Client: The target is a YdhG-like domain-containing protein from the Terrabacteria group, possibly just one domain of it: MMAASQITLSEQLKNVPTNVRPTVKAAIKTVKKAAPKADEITYRSGPPRSSSAMWKLVRYSVGGANVVGVGTFTNHSTLFFYRGRELEDKSGLLQGTGKDSRYVTLRGPADAEQPAVKRLVRQAFQLARG

The starting design is a nanobody: EVQLVESGGGLVQPGGSLTLSCAASGSILSYLDHAWYRQAPGKKRELVAGIEKFAPPIYMDSVKGRFTISRDNAKNSVYLQMNSLRAEDTAVYYCAAETFVDDDHFSEYWGQGTLVTVSS

Backbone model:
């Protein structure tokens, strides 16, 4: 069945492995609490064949500018920040070598709920609003 | 590192057609997810169409049936065929791409834009 235009975030989440699904859901909840008006854009692809490739699940944008997304690997999940280089990161959570982007590794739902992660997410949306 | 260059914009009458091209150059071209965005004067930028590596294309509602996004991997290019153009399609169109290989290579890239004007 190839009706990709009908895949919702909820349907994508059913395909996420059960060991990381709670972490993904917690990350989504953290983002939506910080920016309830953000546009939610669901990726349509299934899991990548390579275990080293991130399965991108959803991203959130304001005014057509992408702000933050949620992805997963087999044994951990990520929040990826499009303008992560510009975020204040006192706790040292941001990783990555991209020009502008950074990510936070989430090893369980509690990681997605920690105050430092919530602050990064709020900052990212404040940055997008000007 | 990836660079994107759009072309194909111009002036066209309502009902006309244009093909926009987005040529990608760099090191991780076969793993890019692409999109076209547009921004009209005084309006926010909006997602027009997207083409992920392993999924069928998506379109905003107002362009469905009129616009087609496609990919030619041999030319490292993405296209937006725009048919039945309307005045409200007037905008600067931007090609965008992001990687999906791993955390260290997650990046978003943007072209500089190409202007499409639909006017009688």
């Amino acid at each position: 069945m190839m009706a990709a235009s009908q895949i919702t975030l909820s349907e994508q989440l059913k395909n996420v492995p059960t060991n990381v699904r709670p972490t993904v859901k917690a990350a989504i909840k953290t983002v939506k609490k910080a920016a309830p008006k953000a546009d939610e854009i669901t990726y349509r692809s299934g899991p990548p064949r390579s275990s080293s490739a991130m399965w991108k699940l959803v991203r959130y944008s304001v005014g057509g500018a992408n702000v933050v997304g949620v992805g997963t690997f087999t044994n951990h999940s990520t929040l990826f920040f499009y303008r992560g280089r510009e975020l204040e990161d006192k706790s040292g959570l941001l990783q990555g070598t991209g020009k502008d982007s950074r990510y936070v590794t989430l090893r369980g739902p509690a990681d997605a709920e920690q105050p430092a992660v919530k602050r990064l997410v709020r900052q990212a949306f404040q940055l997008a609003r000007g | 590192e990836v660079q994107l260059v759009e072309s194909g914009g111009g002036l066209v009458q309502p009902g006309g057609s244009l093909t926009l091209s987005c040529a990608a150059s760099g090191s991780i071209l076969s793993y890019l997810d692409h999109a076209w965005y547009r921004q009209a004067p005084g309006k926010k930028r909006e997602l027009v169409a997207g083409i992920e590596k392993f999924a069928p294309p998506i379109y905003m509602d107002s362009v469905k049936g009129r616009f087609t996004i496609s990919r030619d991997n041999a030319k490292n290019s993405v296209y937006l065929q725009m048919n039945s153009l309307r005045a409200e399609d007037t905008a600067v169109y931007y090609c965008a791409a992001e990687t999906f290989v791993d955390d260290d290579h997650f990046s978003e890239y943007w072209g500089q834009g190409t202007l499409v004007t639909v006017s009688s």

How does it sit on the target?

Consultant: All structures and binding effects here are computed predictions, not measurements. Numbering is sequential along each chain, not an antibody scheme.

In the binder's CDR3, F106 nestles against target K56, F80, Y82 and S101, while D103 lies against target F73 and Y103. Binder D33 and E98 form salt bridges with target K56, and binder Y37 and E108 hydrogen-bond to target N66. CDR2 gathers around target R44.

Client: What does V101→H do to predicted affinity?

Consultant: It leaves it about the same. This CDR3 valine only grazes target S52 and A53, and histidine finds no lasting contact, so little seems to be at stake. The starting design stays.

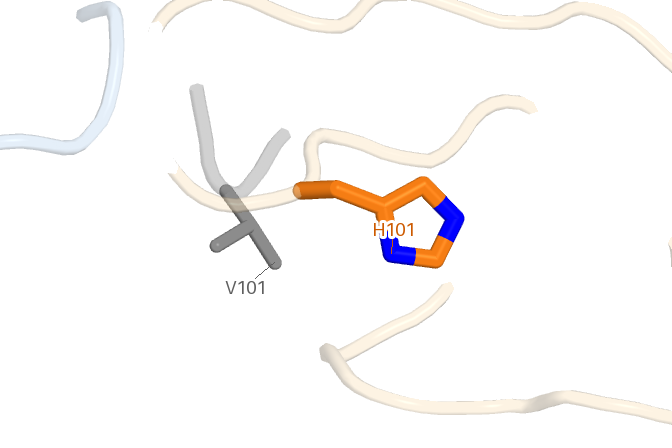
V101→H, with the old side chain gray and the new one orange; target residues, blue in close-ups, are too distant to appear here. These views use one predicted model apiece and draw its polar contacts as dashes; a bond that most other predictions lack is treated as absent in the text.

Client: Which way is binding expected to move with E108→I?

Consultant: Sharply downward. The CDR3 glutamate hydrogen-bonds to target N66 and rests against target Y82. Isoleucine's side chain cannot make that bond, which may be why this candidate has no reliable placement on the target.

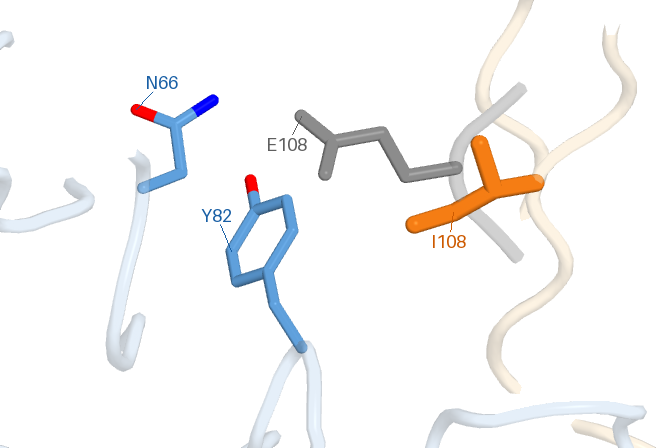
E108→I, with target N66 and Y82.

Client: Is the A55→G candidate predicted to bind more strongly?

Consultant: No, it appears weaker in the prediction. The CDR2 alanine touches target R44, while glycine holds no steady contact. Binder P56 now meets that arginine, but apparently cannot make up for the missing methyl group or a more flexible loop.

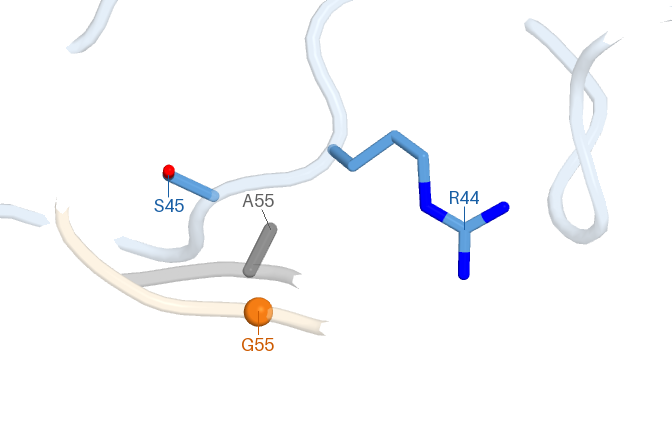
A55→G, with target R44 and S45.

Client: What does I58→A do to affinity?

Consultant: It raises predicted affinity, making this the best design so far and the base for what follows. Alanine keeps this CDR2 position's contact with target R44, and binder P56 gains a backbone hydrogen bond to the same arginine. The smaller side chain probably lets the loop settle more favorably.

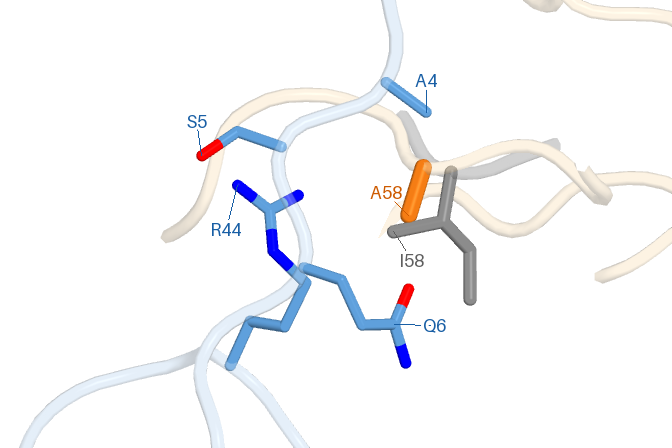
I58→A, with target A4, S5, Q6 and R44.

Client: In which direction does E108→L take binding?

Consultant: Far downward, by prediction, and no convincing bound arrangement emerges. Leucine branches differently from isoleucine, but is equally unable to replace glutamate's hydrogen bond to target N66. That suggests a problem of polarity more than shape.

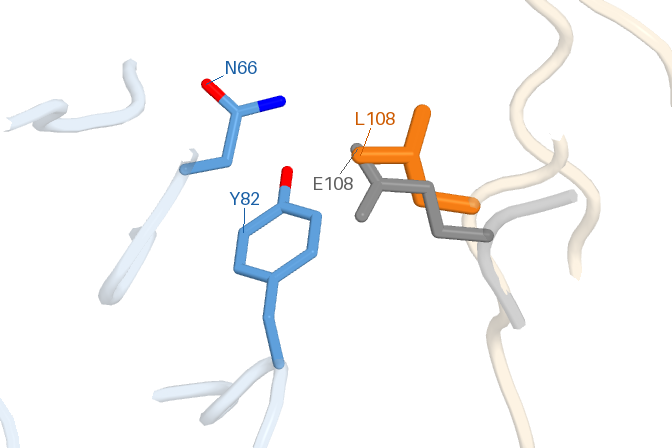
E108→L, with target N66 and Y82.

Client: Is F106→R expected to strengthen binding?

Consultant: No, it is expected to weaken it greatly. Phenylalanine sits among target F80, Y82, S101 and K56, with a backbone hydrogen bond to that serine. The arginine candidate cannot be placed with confidence, plausibly because it removes a ring from an aromatic patch and brings positive charge near a lysine.

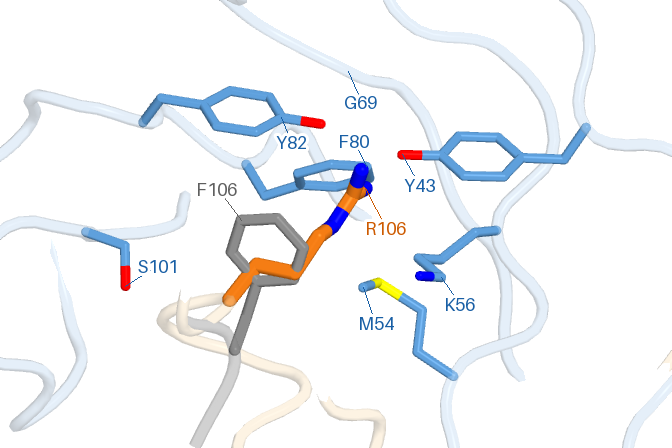
F106→R, laid onto the earlier design's pose, with target residues including K56, F80, Y82 and S101.

Client: How does F54→W affect affinity?

Consultant: Predicted affinity hardly moves. The CDR2 phenylalanine brushes target S45 and G46, whereas tryptophan leans on target P48. That new contact brings no evident benefit, so the change is not carried forward.

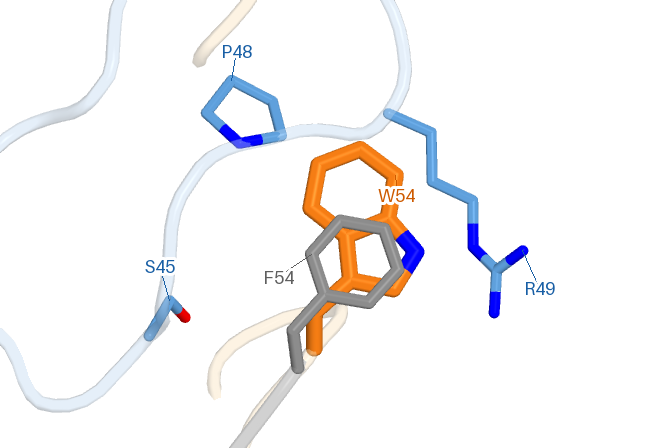
F54→W, with target S45, P48 and R49.

Client: Which way does binding go with A55→D?

Consultant: Steeply downward in the prediction. Alanine's contact with target R44 disappears, and binder Y37 loses its hydrogen bond to target N66. An acid near an arginine might suggest a salt bridge, but aspartate finds no stable partner. Together with the glycine result, this suggests the spot suits a small nonpolar side chain.

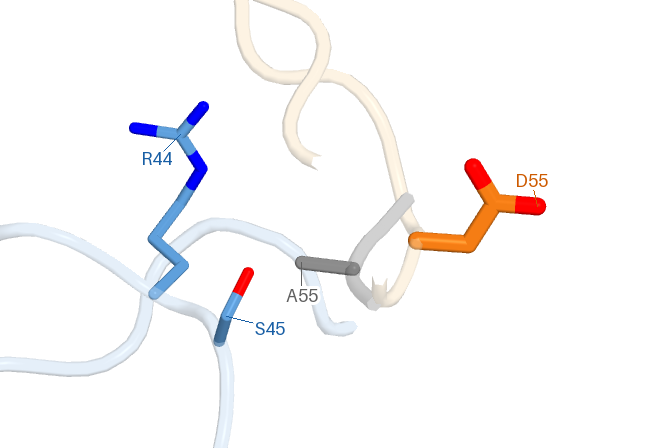
A55→D, with target R44 and S45.

Client: Is the E108→V candidate predicted to bind more tightly?

Consultant: No, its computed binding is much weaker. Valine still touches target Y82 but drops the bond to target N66. Binder F100 gains a backbone hydrogen bond with target M54, yet other links in the best design so far vanish: binder Y37's hydrogen bond and E98's salt bridge to target R59, and binder T99's backbone bond to target K56. With isoleucine, leucine and valine all faring badly, glutamate's polar tip is likely what matters.

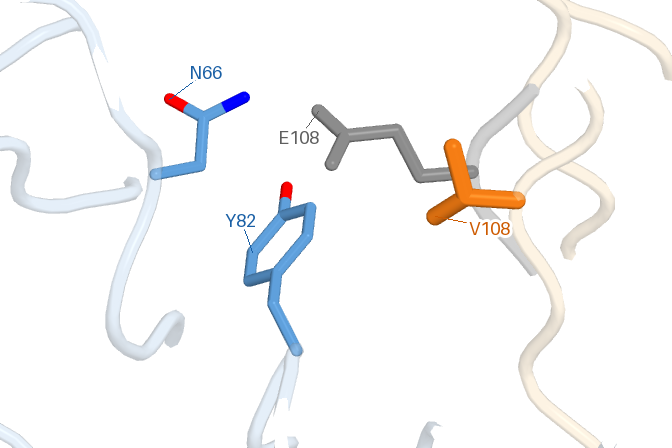
E108→V, with target N66 and Y82.

Client: What happens to affinity with E98→Y?

Consultant: It is predicted to fall a long way. In the best design so far, this CDR3 glutamate hydrogen-bonds to target Y43 and Y82 and pairs with the charges of target K56 and R59. Tyrosine removes the negative charge and adds bulk, either of which could explain why the candidate lacks a dependable pose.

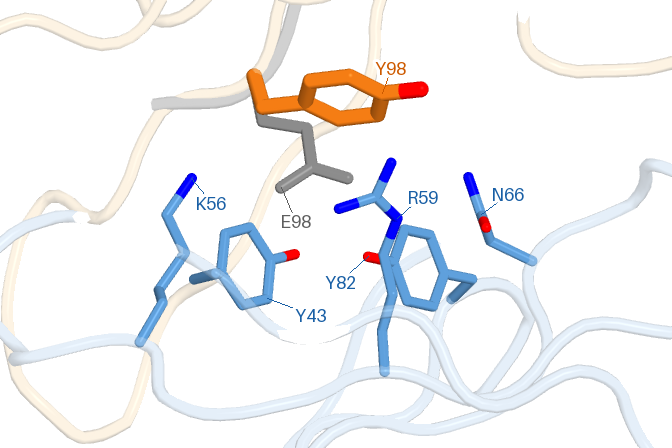
E98→Y, laid onto the earlier design's pose, with target Y43, K56, R59, N66 and Y82.

Client: Where does D33→P send binding?

Consultant: Strongly downward, as modelled, leaving the binder's placement uncertain. Proline cannot reproduce this CDR1 aspartate's salt bridge with target K56. It also constrains the backbone, so lost charge and local distortion cannot be told apart here.

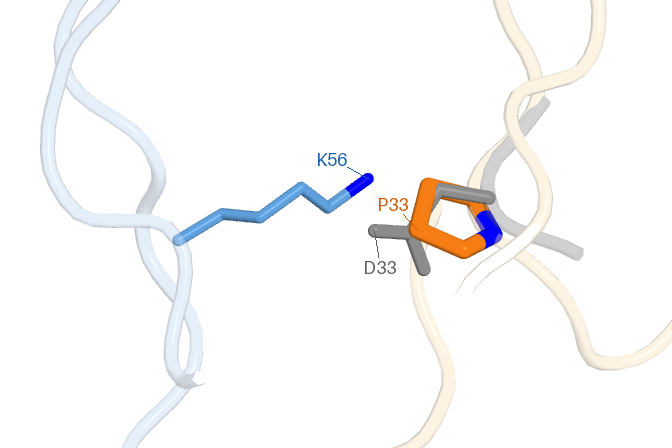
D33→P, laid onto the earlier design's pose, with target K56.

Client: Is Y59→A expected to give stronger binding?

Consultant: No, weaker binding is expected. The CDR2 tyrosine only skims target M2 and A3, and alanine has no persistent contact. Elsewhere, binder F54 gains contact with target P48 and binder D104 a hydrogen bond to target Y103, while binder T99 loses its backbone bond to target K56. These mixed shifts do not clearly explain the decline.

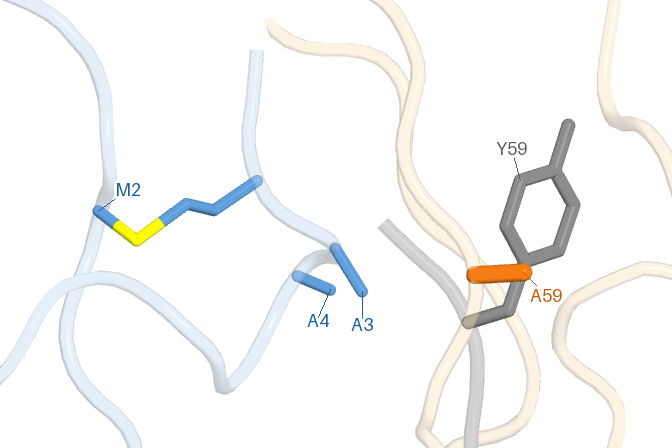
Y59→A, with target M2, A3 and A4.

Client: What does A58→V do to affinity?

Consultant: It reduces predicted affinity, so alanine stays. Both side chains touch target R44, so the contacts alone do not separate them. Since alanine outperforms both valine and isoleucine, the position probably has little room for a branched side chain.

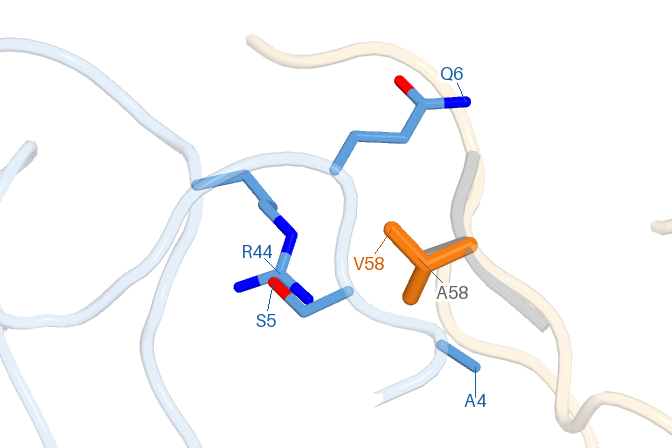
A58→V, with target A4, S5, Q6 and R44.

Client: In which direction does F106→W move binding?

Consultant: Predicted binding deteriorates severely, and no trustworthy pose remains. Tryptophan is aromatic too, but its larger ring system may not fit where phenylalanine lies against target F80 and Y82.

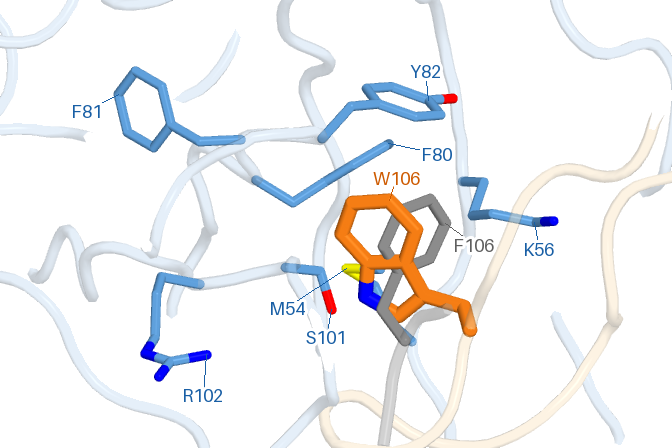
F106→W, with target residues including M54, K56, F80, Y82 and S101.

Client: Is the F106→Y candidate predicted to bind more strongly?

Consultant: No, it is predicted to bind far more weakly, with no well-defined placement. Tyrosine adds only a hydroxyl, which may be crowded or lack a partner in the space by target F80, Y82 and S101. Alongside arginine and tryptophan, it points to a site selective for both size and nonpolar character.

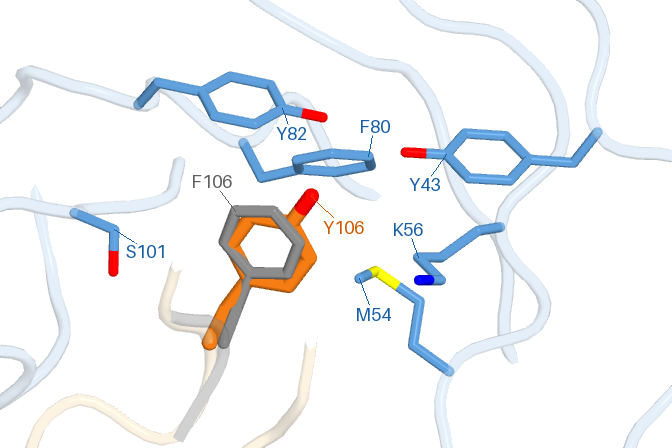
F106→Y, laid onto the earlier design's pose, with target Y43, M54, K56, F80, Y82 and S101.

Client: How does D103→I affect affinity?

Consultant: It raises predicted affinity, and the change is kept. Isoleucine retains the aspartate's contacts with target F73 and Y103 and adds target M54. This largely hydrophobic surface probably suits a hydrocarbon better than a charge. Nearby, binder V101 settles against target A53, and binder D104 gains backbone hydrogen bonding with target T97. In exchange, binder E98 loses its salt bridge to target R59 and its packing against target Y82, and binder F106 no longer rests on target K56.

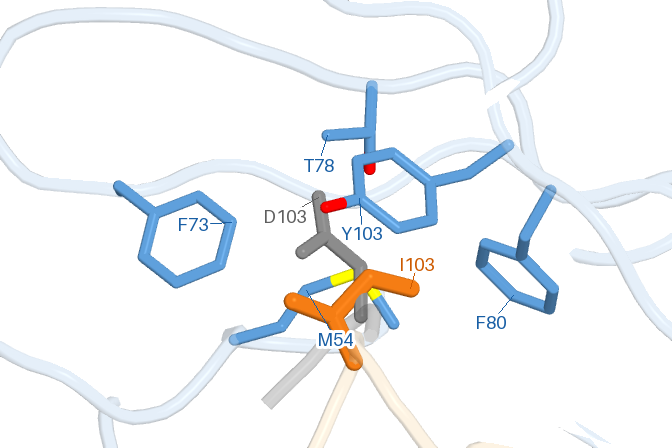
D103→I, with target M54, F73, T78, F80 and Y103.

Client: Which design comes out best overall?

Consultant: The one carrying I58→A/D103→I. It is predicted to bind far better than the starting design, and its interface is modelled with confidence. Its sequence is: EVQLVESGGGLVQPGGSLTLSCAASGSILSYLDHAWYRQAPGKKRELVAGIEKFAPPAYMDSVKGRFTISRDNAKNSVYLQMNSLRAEDTAVYYCAAETFVDIDHFSEYWGQGTLVTVSS

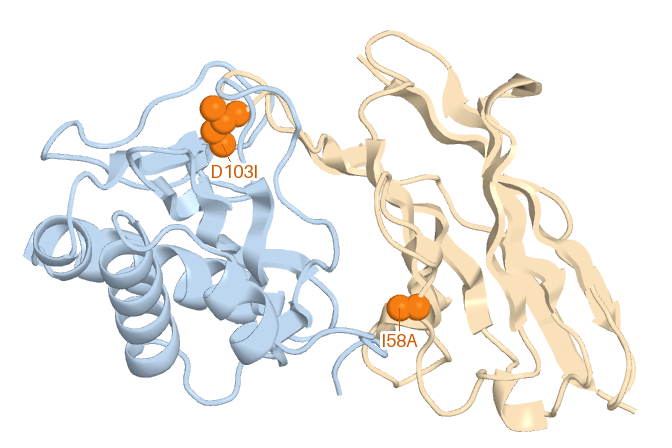
The whole final complex, with the target pale blue, the binder pale orange and the side chains of I58→A/D103→I as orange spheres.

Client: What does this target want from a binder?

Consultant: The predictions favor well-fitted hydrophobic side chains in CDR3: phenylalanine at 106 against target F80 and Y82, and isoleucine at 103 against target M54, F73 and Y103. They also favor acids with defined partners: binder D33 and E98 at target K56, and binder E108 at target N66. Around target R44, they prefer alanine at binder positions 55 and 58. Binder E52 hydrogen-bonds there too, though no candidate tests it.

They argue against aliphatic replacements at binder position 108, tyrosine at 98, proline at 33, glycine or aspartate at 55, branched side chains at 58 and trimming 59 to alanine. At binder position 106, they disfavor arginine and even phenylalanine's close aromatic relatives.